# An antibody against the strand surface of glycine cleavage protein H

The surface this antibody covers is mostly β-strand, with nonpolar side chains set among charged ones, flanked by loops and a pair of lysines on a helix. It belongs to glycine cleavage system protein H from Candidatus Bathyarchaeota archaeon.

Target: MVKIDEYDFPDDLYYTSDHLWIRVEDDKFRVGLDDFGAKAAGKILIVRFKPANSKIEAKKPFGTVESAKWVSGLTLPFTCTIIEVNEALKKKPSLINEDPYNQGWMIVVKPEDINAALKTLYHGESLASWAREDIKKRLKK

Starting Fv: VH: QVQLKQSGPGLVQPGGSLSITCTVSGFSLTDYHIHWVRQSPGKGLEWLGVILNDGITLYNTPFTSRLSINKDNSKSQVFFKMNSLQSNDTAIYYCARDDLDTQIDFAYWGQGTLVTVSA VL: DIQMTQSPVILSVSPGERVSFSCRASQSLLWLLHWYQQRTNGSPRLLIKYISTLESGIPSRFSGSGSGTDFTLSINSVESEDIADYYCQQGLTIRTTFGAGTKLELK

Every structure here, and every gain, loss or neutral effect, is a computational estimate rather than a measurement. Numbering is sequential along each chain. Binder residues carry VH or VL, and all others are the target's. Each candidate is made from the parent, the best design so far.

## CDR-L2, CDR-H2 and CDR-L3

What does VL T53Q do in CDR-L2?

Result: It is predicted to be harmless, and the parent stays. Neither threonine nor glutamine holds a contact with the target, which probably explains the indifference.

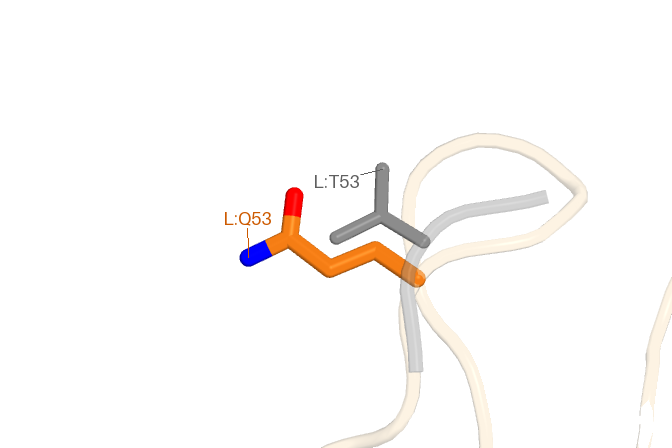
VL T53Q, old side chain gray and new orange, with no target residue (blue in other close-ups) near enough to draw. These views use one predicted model apiece and draw its polar contacts as dashes; the text counts only contacts that most of the models share.

How does VH L58S fare in CDR-H2?

Result: This mutation is expected to hurt. Leucine rests against Leu45, and the small, polar serine gives up that nonpolar contact.

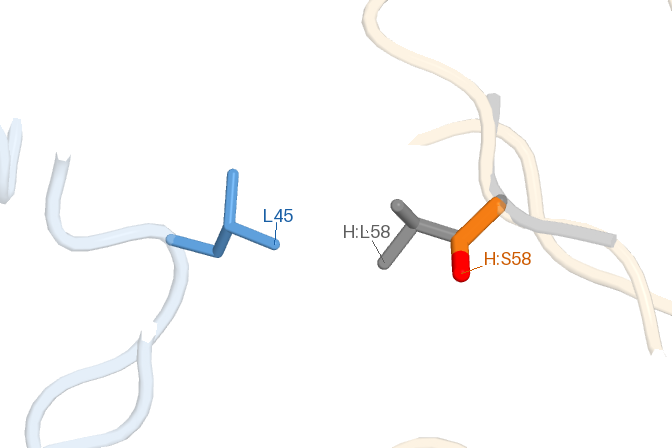
VH L58S beside Leu45.

What about VL I94H in CDR-L3?

Result: It is predicted to be harmful. Histidine keeps the backbone hydrogen bond to Glu66 and adds another bond to it, but loses isoleucine's packing against Ile46. The polar gain apparently cannot repay the hydrophobic loss.

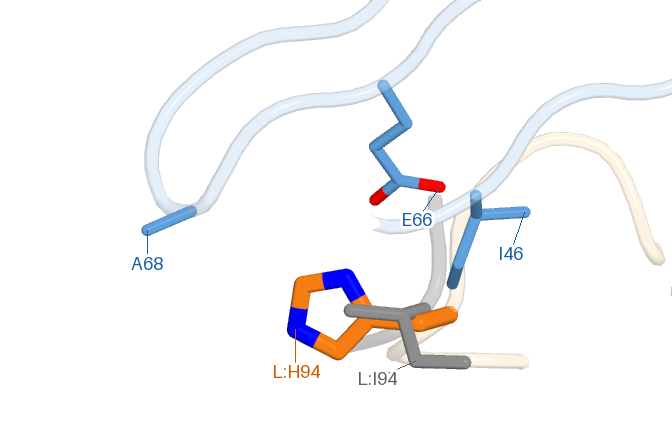
VL I94H with Ile46, Glu66 and Ala68.

What happens with VH D31T/VL I94K, in CDR-H1 and CDR-L3?

Result: The pair is expected to hurt badly. It removes the aspartate that forms a salt bridge with Lys91 and puts a charge where isoleucine meets Ile46. The complex can no longer be modelled reliably, and the blame cannot be divided.

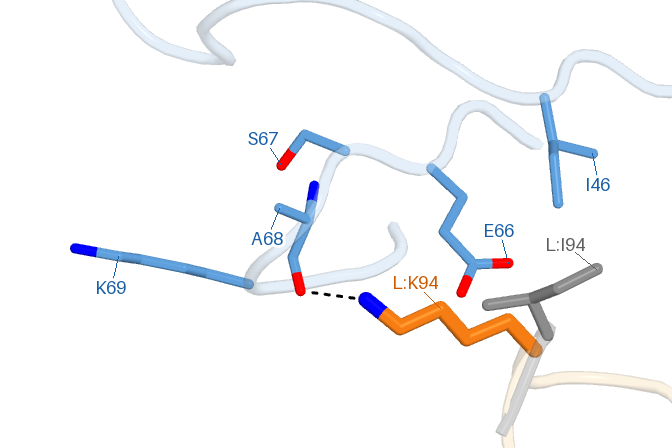
VL I94K with Ile46, Glu66, Ser67, Ala68 and Lys69.

And VH L58F/VL L30F, in CDR-H2 and CDR-L1?

Result: Predicted to be helpful, this candidate becomes the parent. VH Phe58 keeps the Leu45 contact, while VL Phe30 extends from Pro61 to Thr64 and Gly73. The broader rings may cover the strands well enough to outweigh a lost salt bridge between VH Asp101 and Lys90, though neither mutation can be credited alone.

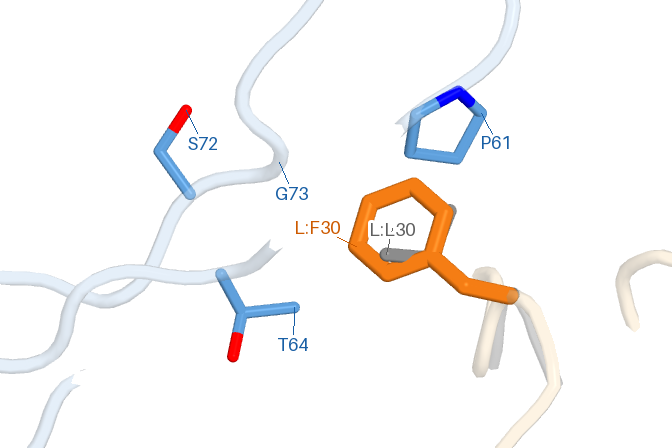
VL L30F with Pro61, Thr64, Ser72 and Gly73.

## Around Lys90, Lys91 and Arg48

What follows from VH N53K in CDR-H2?

Result: It is expected to hurt. Asparagine only grazes Lys91, whereas lysine lies against it. VH Asp101 also gains contact with Lys90, and VL Ile94 with Leu45, but bringing positive charges together may cost more than these repay.

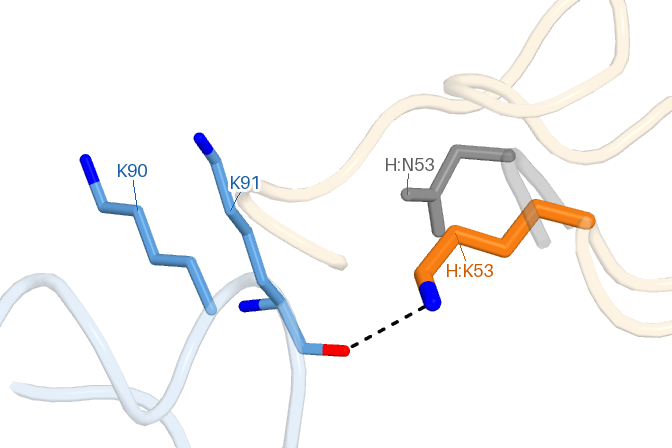
VH N53K with Lys90 and Lys91.

What does VL G91S do in CDR-L3?

Result: Serine is predicted to be harmful. The backbone hydrogen bond to Arg48 survives, so the contacts do not explain the decline.

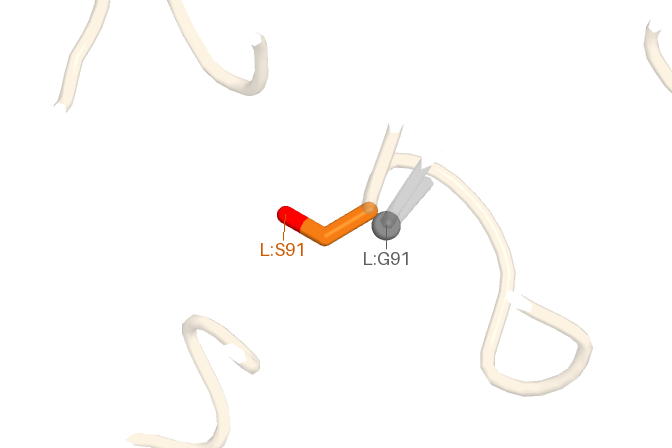
VL G91S, with no target residue near enough to draw.

How does VH N53R/D101E fare, spanning CDR-H2 and CDR-H3?

Result: Together they are expected to hurt. Arginine lies against Lys91 and hydrogen-bonds to the backbone of both lysines. Glutamate forms a salt bridge with Lys90 but approaches the like-charged Glu87, and VH Leu100 loses its hold on both lysines. Repulsion and lost packing may outweigh the new bonds.

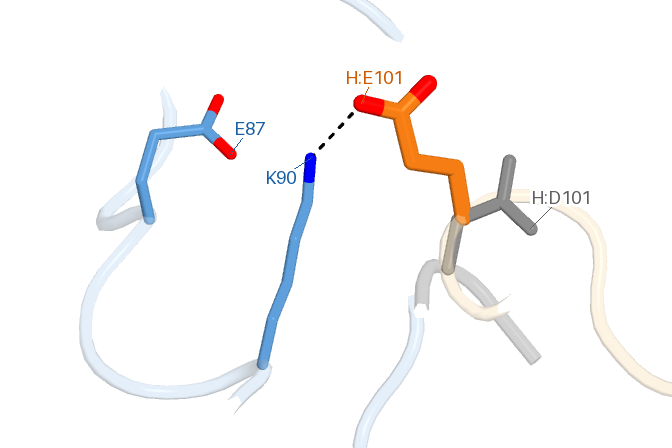
VH D101E with Glu87 and Lys90.

What of VH L52Y/VL T93P, in CDR-H2 and CDR-L3?

Result: This candidate is predicted to be very harmful, and no dependable bound arrangement emerges. In the parent, VH Leu52 brushes Ile46 and VL Thr93 rests on Val71. Tyrosine might crowd the interface, or proline might distort a loop that binds through its backbone.

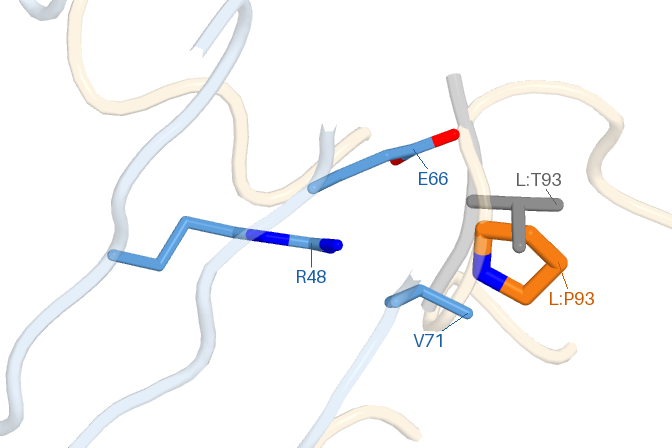
VL T93P with Arg48, Glu66 and Val71.

What happens with VH L100Y in CDR-H3?

Result: Tyrosine is expected to hurt. Leucine contacts both Lys90 and Lys91, but the ring keeps only Lys90, and VH Thr102 comes away from Ile46. Leucine seems to fit the lysines' hydrocarbon stems better.

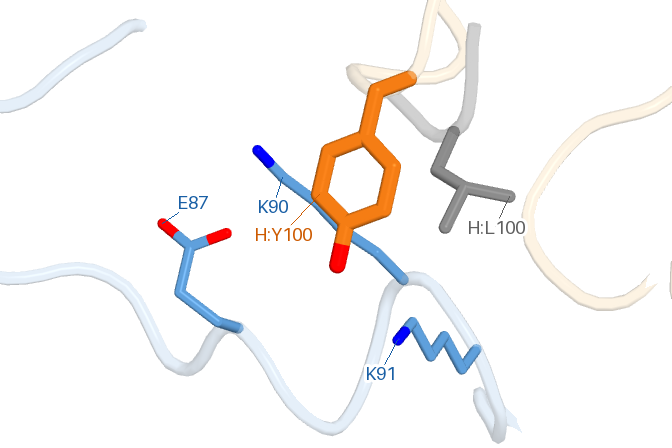
VH L100Y with Glu87, Lys90 and Lys91.

And VH D101Y, next door?

Result: The mutation is predicted to be harmful. Aspartate only skims Arg48 and Lys90 in this parent, while tyrosine leans on Lys90 and hydrogen-bonds to Glu87. The added contacts do not explain the result, but losing a negative charge near basic residues might.

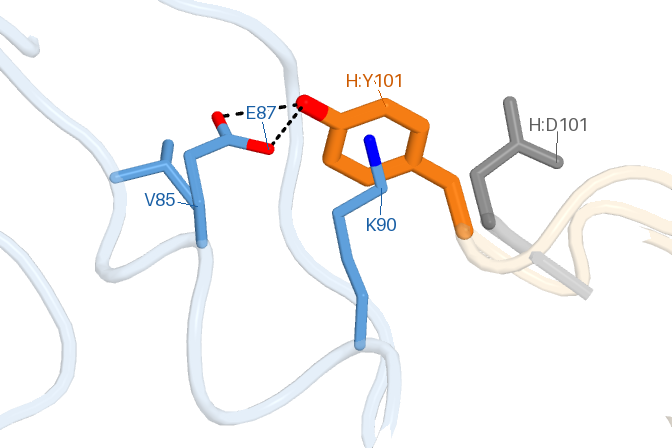
VH D101Y with Val85, Glu87 and Lys90.

## Across the strands

What does VL T93N do in CDR-L3?

Result: It is expected to help and is carried forward. Asparagine sits against Val71 as threonine does, and VH Phe58 now reaches Ile46. The benefit may be indirect, through a small shift in how the antibody sits.

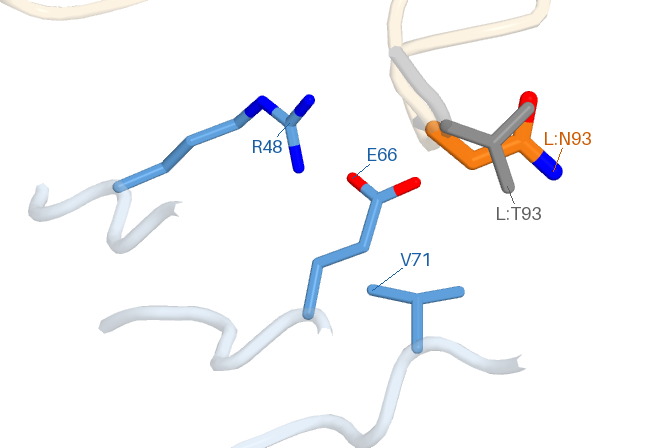
VL T93N with Arg48, Glu66 and Val71.

How does VH T102D fare in CDR-H3?

Result: Aspartate is predicted to be very harmful. The backbone bond to Arg48 remains, and VH Asp101 regains its Lys90 salt bridge, but both this position and VH Phe58 lose Ile46. A carboxylate beside that hydrophobic side chain probably pays heavily for shedding water.

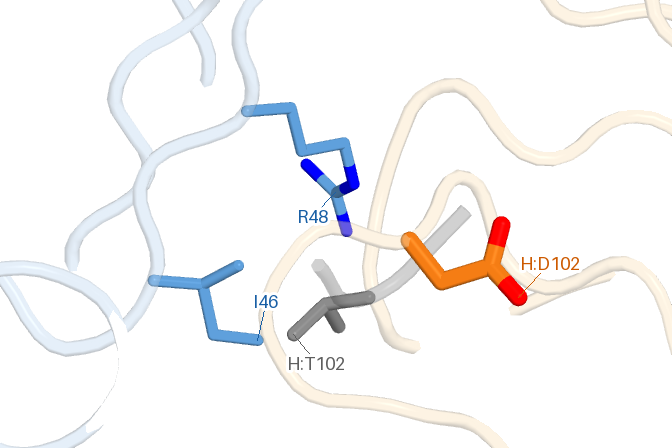
VH T102D with Ile46 and Arg48.

What about VH I56L in CDR-H2?

Result: The swap is predicted to be harmless, leaving the parent unchanged. Isoleucine has only a glancing contact with Leu45 here. Leucine settles against it, with no clear benefit.

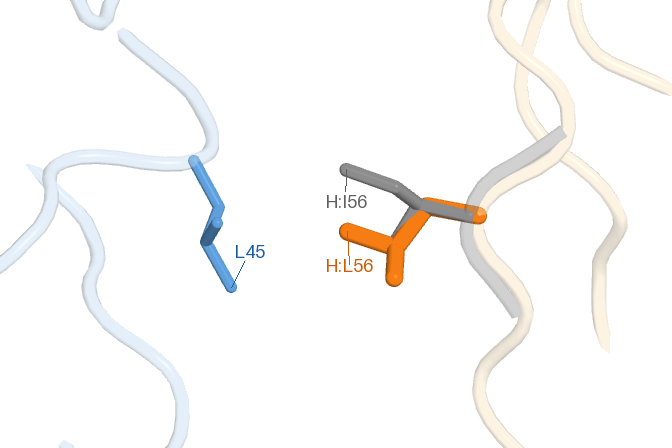
VH I56L beside Leu45.

What follows from VL F30W in CDR-L1?

Result: It is expected to hurt. Both rings contact Pro61, Thr64 and Gly73, so the contacts offer no explanation. Tryptophan's extra bulk may simply fit less well.

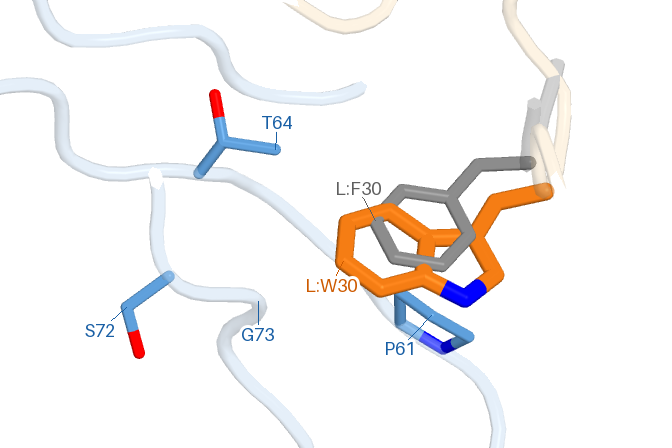
VL F30W with Pro61, Thr64, Ser72 and Gly73.

What does VH I104A do in CDR-H3?

Result: Alanine is predicted to be helpful, and this candidate becomes the parent. Isoleucine scarcely reaches Arg48, and alanine makes no lasting contact. Yet VH Gln103 now lies against Arg48 and VH Asp101 recovers its Lys90 salt bridge, although VL Asn93 loosens from Val71. Removing bulk may let the loop settle.

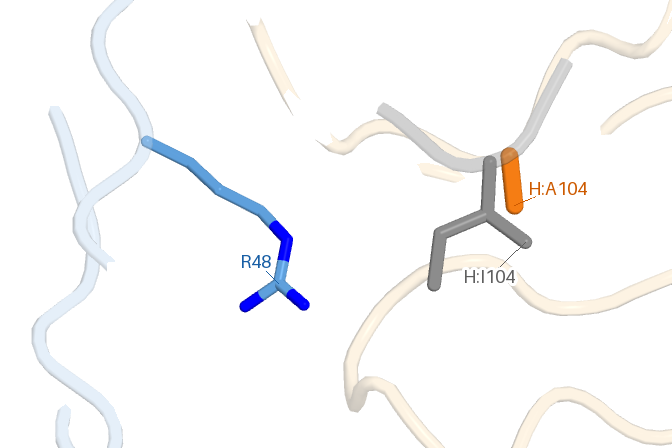
VH I104A beside Arg48.

How does VH T102Y/VL N93K fare, in CDR-H3 and CDR-L3?

Result: The combination is expected to hurt. Tyrosine preserves the Ile46 contact and the backbone bond to Arg48, lysine meets Val71, and VL Trp31 and VL Leu92 gain Thr64. However, VH Asp101 trades its Lys90 salt bridge for simple packing, and VH Gln103 loses a hydrogen bond to the Phe49 backbone. Those polar losses may dominate, though neither mutation is tested alone.

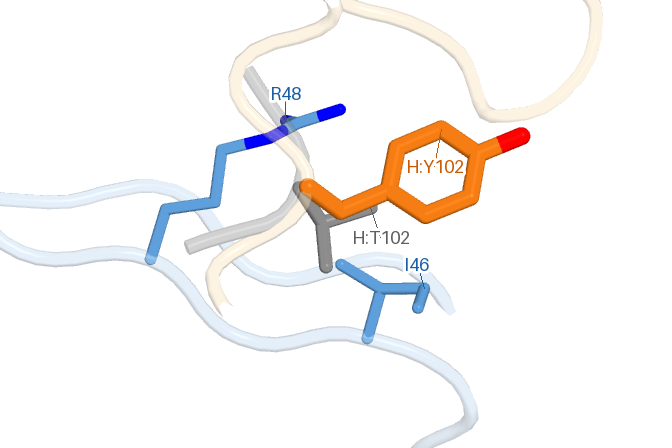
VH T102Y with Ile46 and Arg48.

## The whole interface

The best design carries VH L58F/I104A and VL L30F/T93N. It is predicted to be far better than the start, and its interface is modelled with confidence.

Final Fv: VH: QVQLKQSGPGLVQPGGSLSITCTVSGFSLTDYHIHWVRQSPGKGLEWLGVILNDGITFYNTPFTSRLSINKDNSKSQVFFKMNSLQSNDTAIYYCARDDLDTQADFAYWGQGTLVTVSA VL: DIQMTQSPVILSVSPGERVSFSCRASQSLFWLLHWYQQRTNGSPRLLIKYISTLESGIPSRFSGSGSGTDFTLSINSVESEDIADYYCQQGLNIRTTFGAGTKLELK

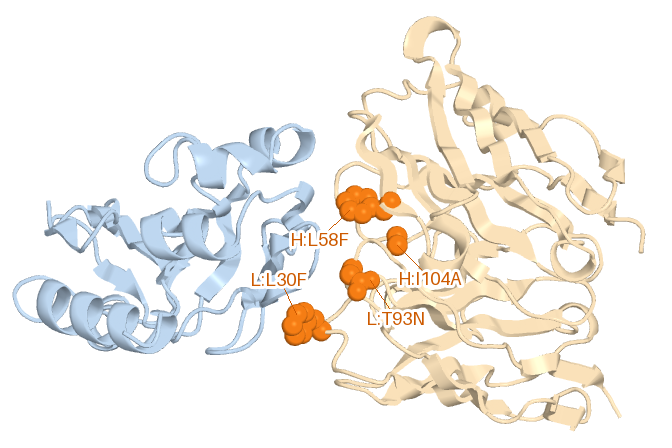
The final complex, target pale blue and binder pale orange, with side chains that differ from the start as orange spheres.

What does this target want from a binder? The predictions favor nonpolar cover for Leu45 and Ile46, supplied by VH Phe58, VL Ile94 and the small, uncharged VH Thr102. Around Pro61 they favor the aromatic pair VL Phe30 and VL Trp31. Backbone hydrogen bonds tie VH Thr102 and VL Leu92 to Arg48, and VL Ile94 to Glu66, while VL Leu32 and VH Gln103 lie against Arg48.

At the helix, the favored arrangement is VH Asp31 facing Lys91 and VH Asp101 facing Lys90, with the aliphatic VH Leu100 against both. VH Ala104 and VL Asn93 appear to contribute indirectly.

The predictions argue against charged or polar replacements that uncover Leu45 or Ile46, positive charge at VH position 53, tyrosine at VH position 100 or 101, and enlarging VL Gly91 or VL Phe30. Extra contacts alone are a poor guide, since several candidates gain them and are still expected to hurt.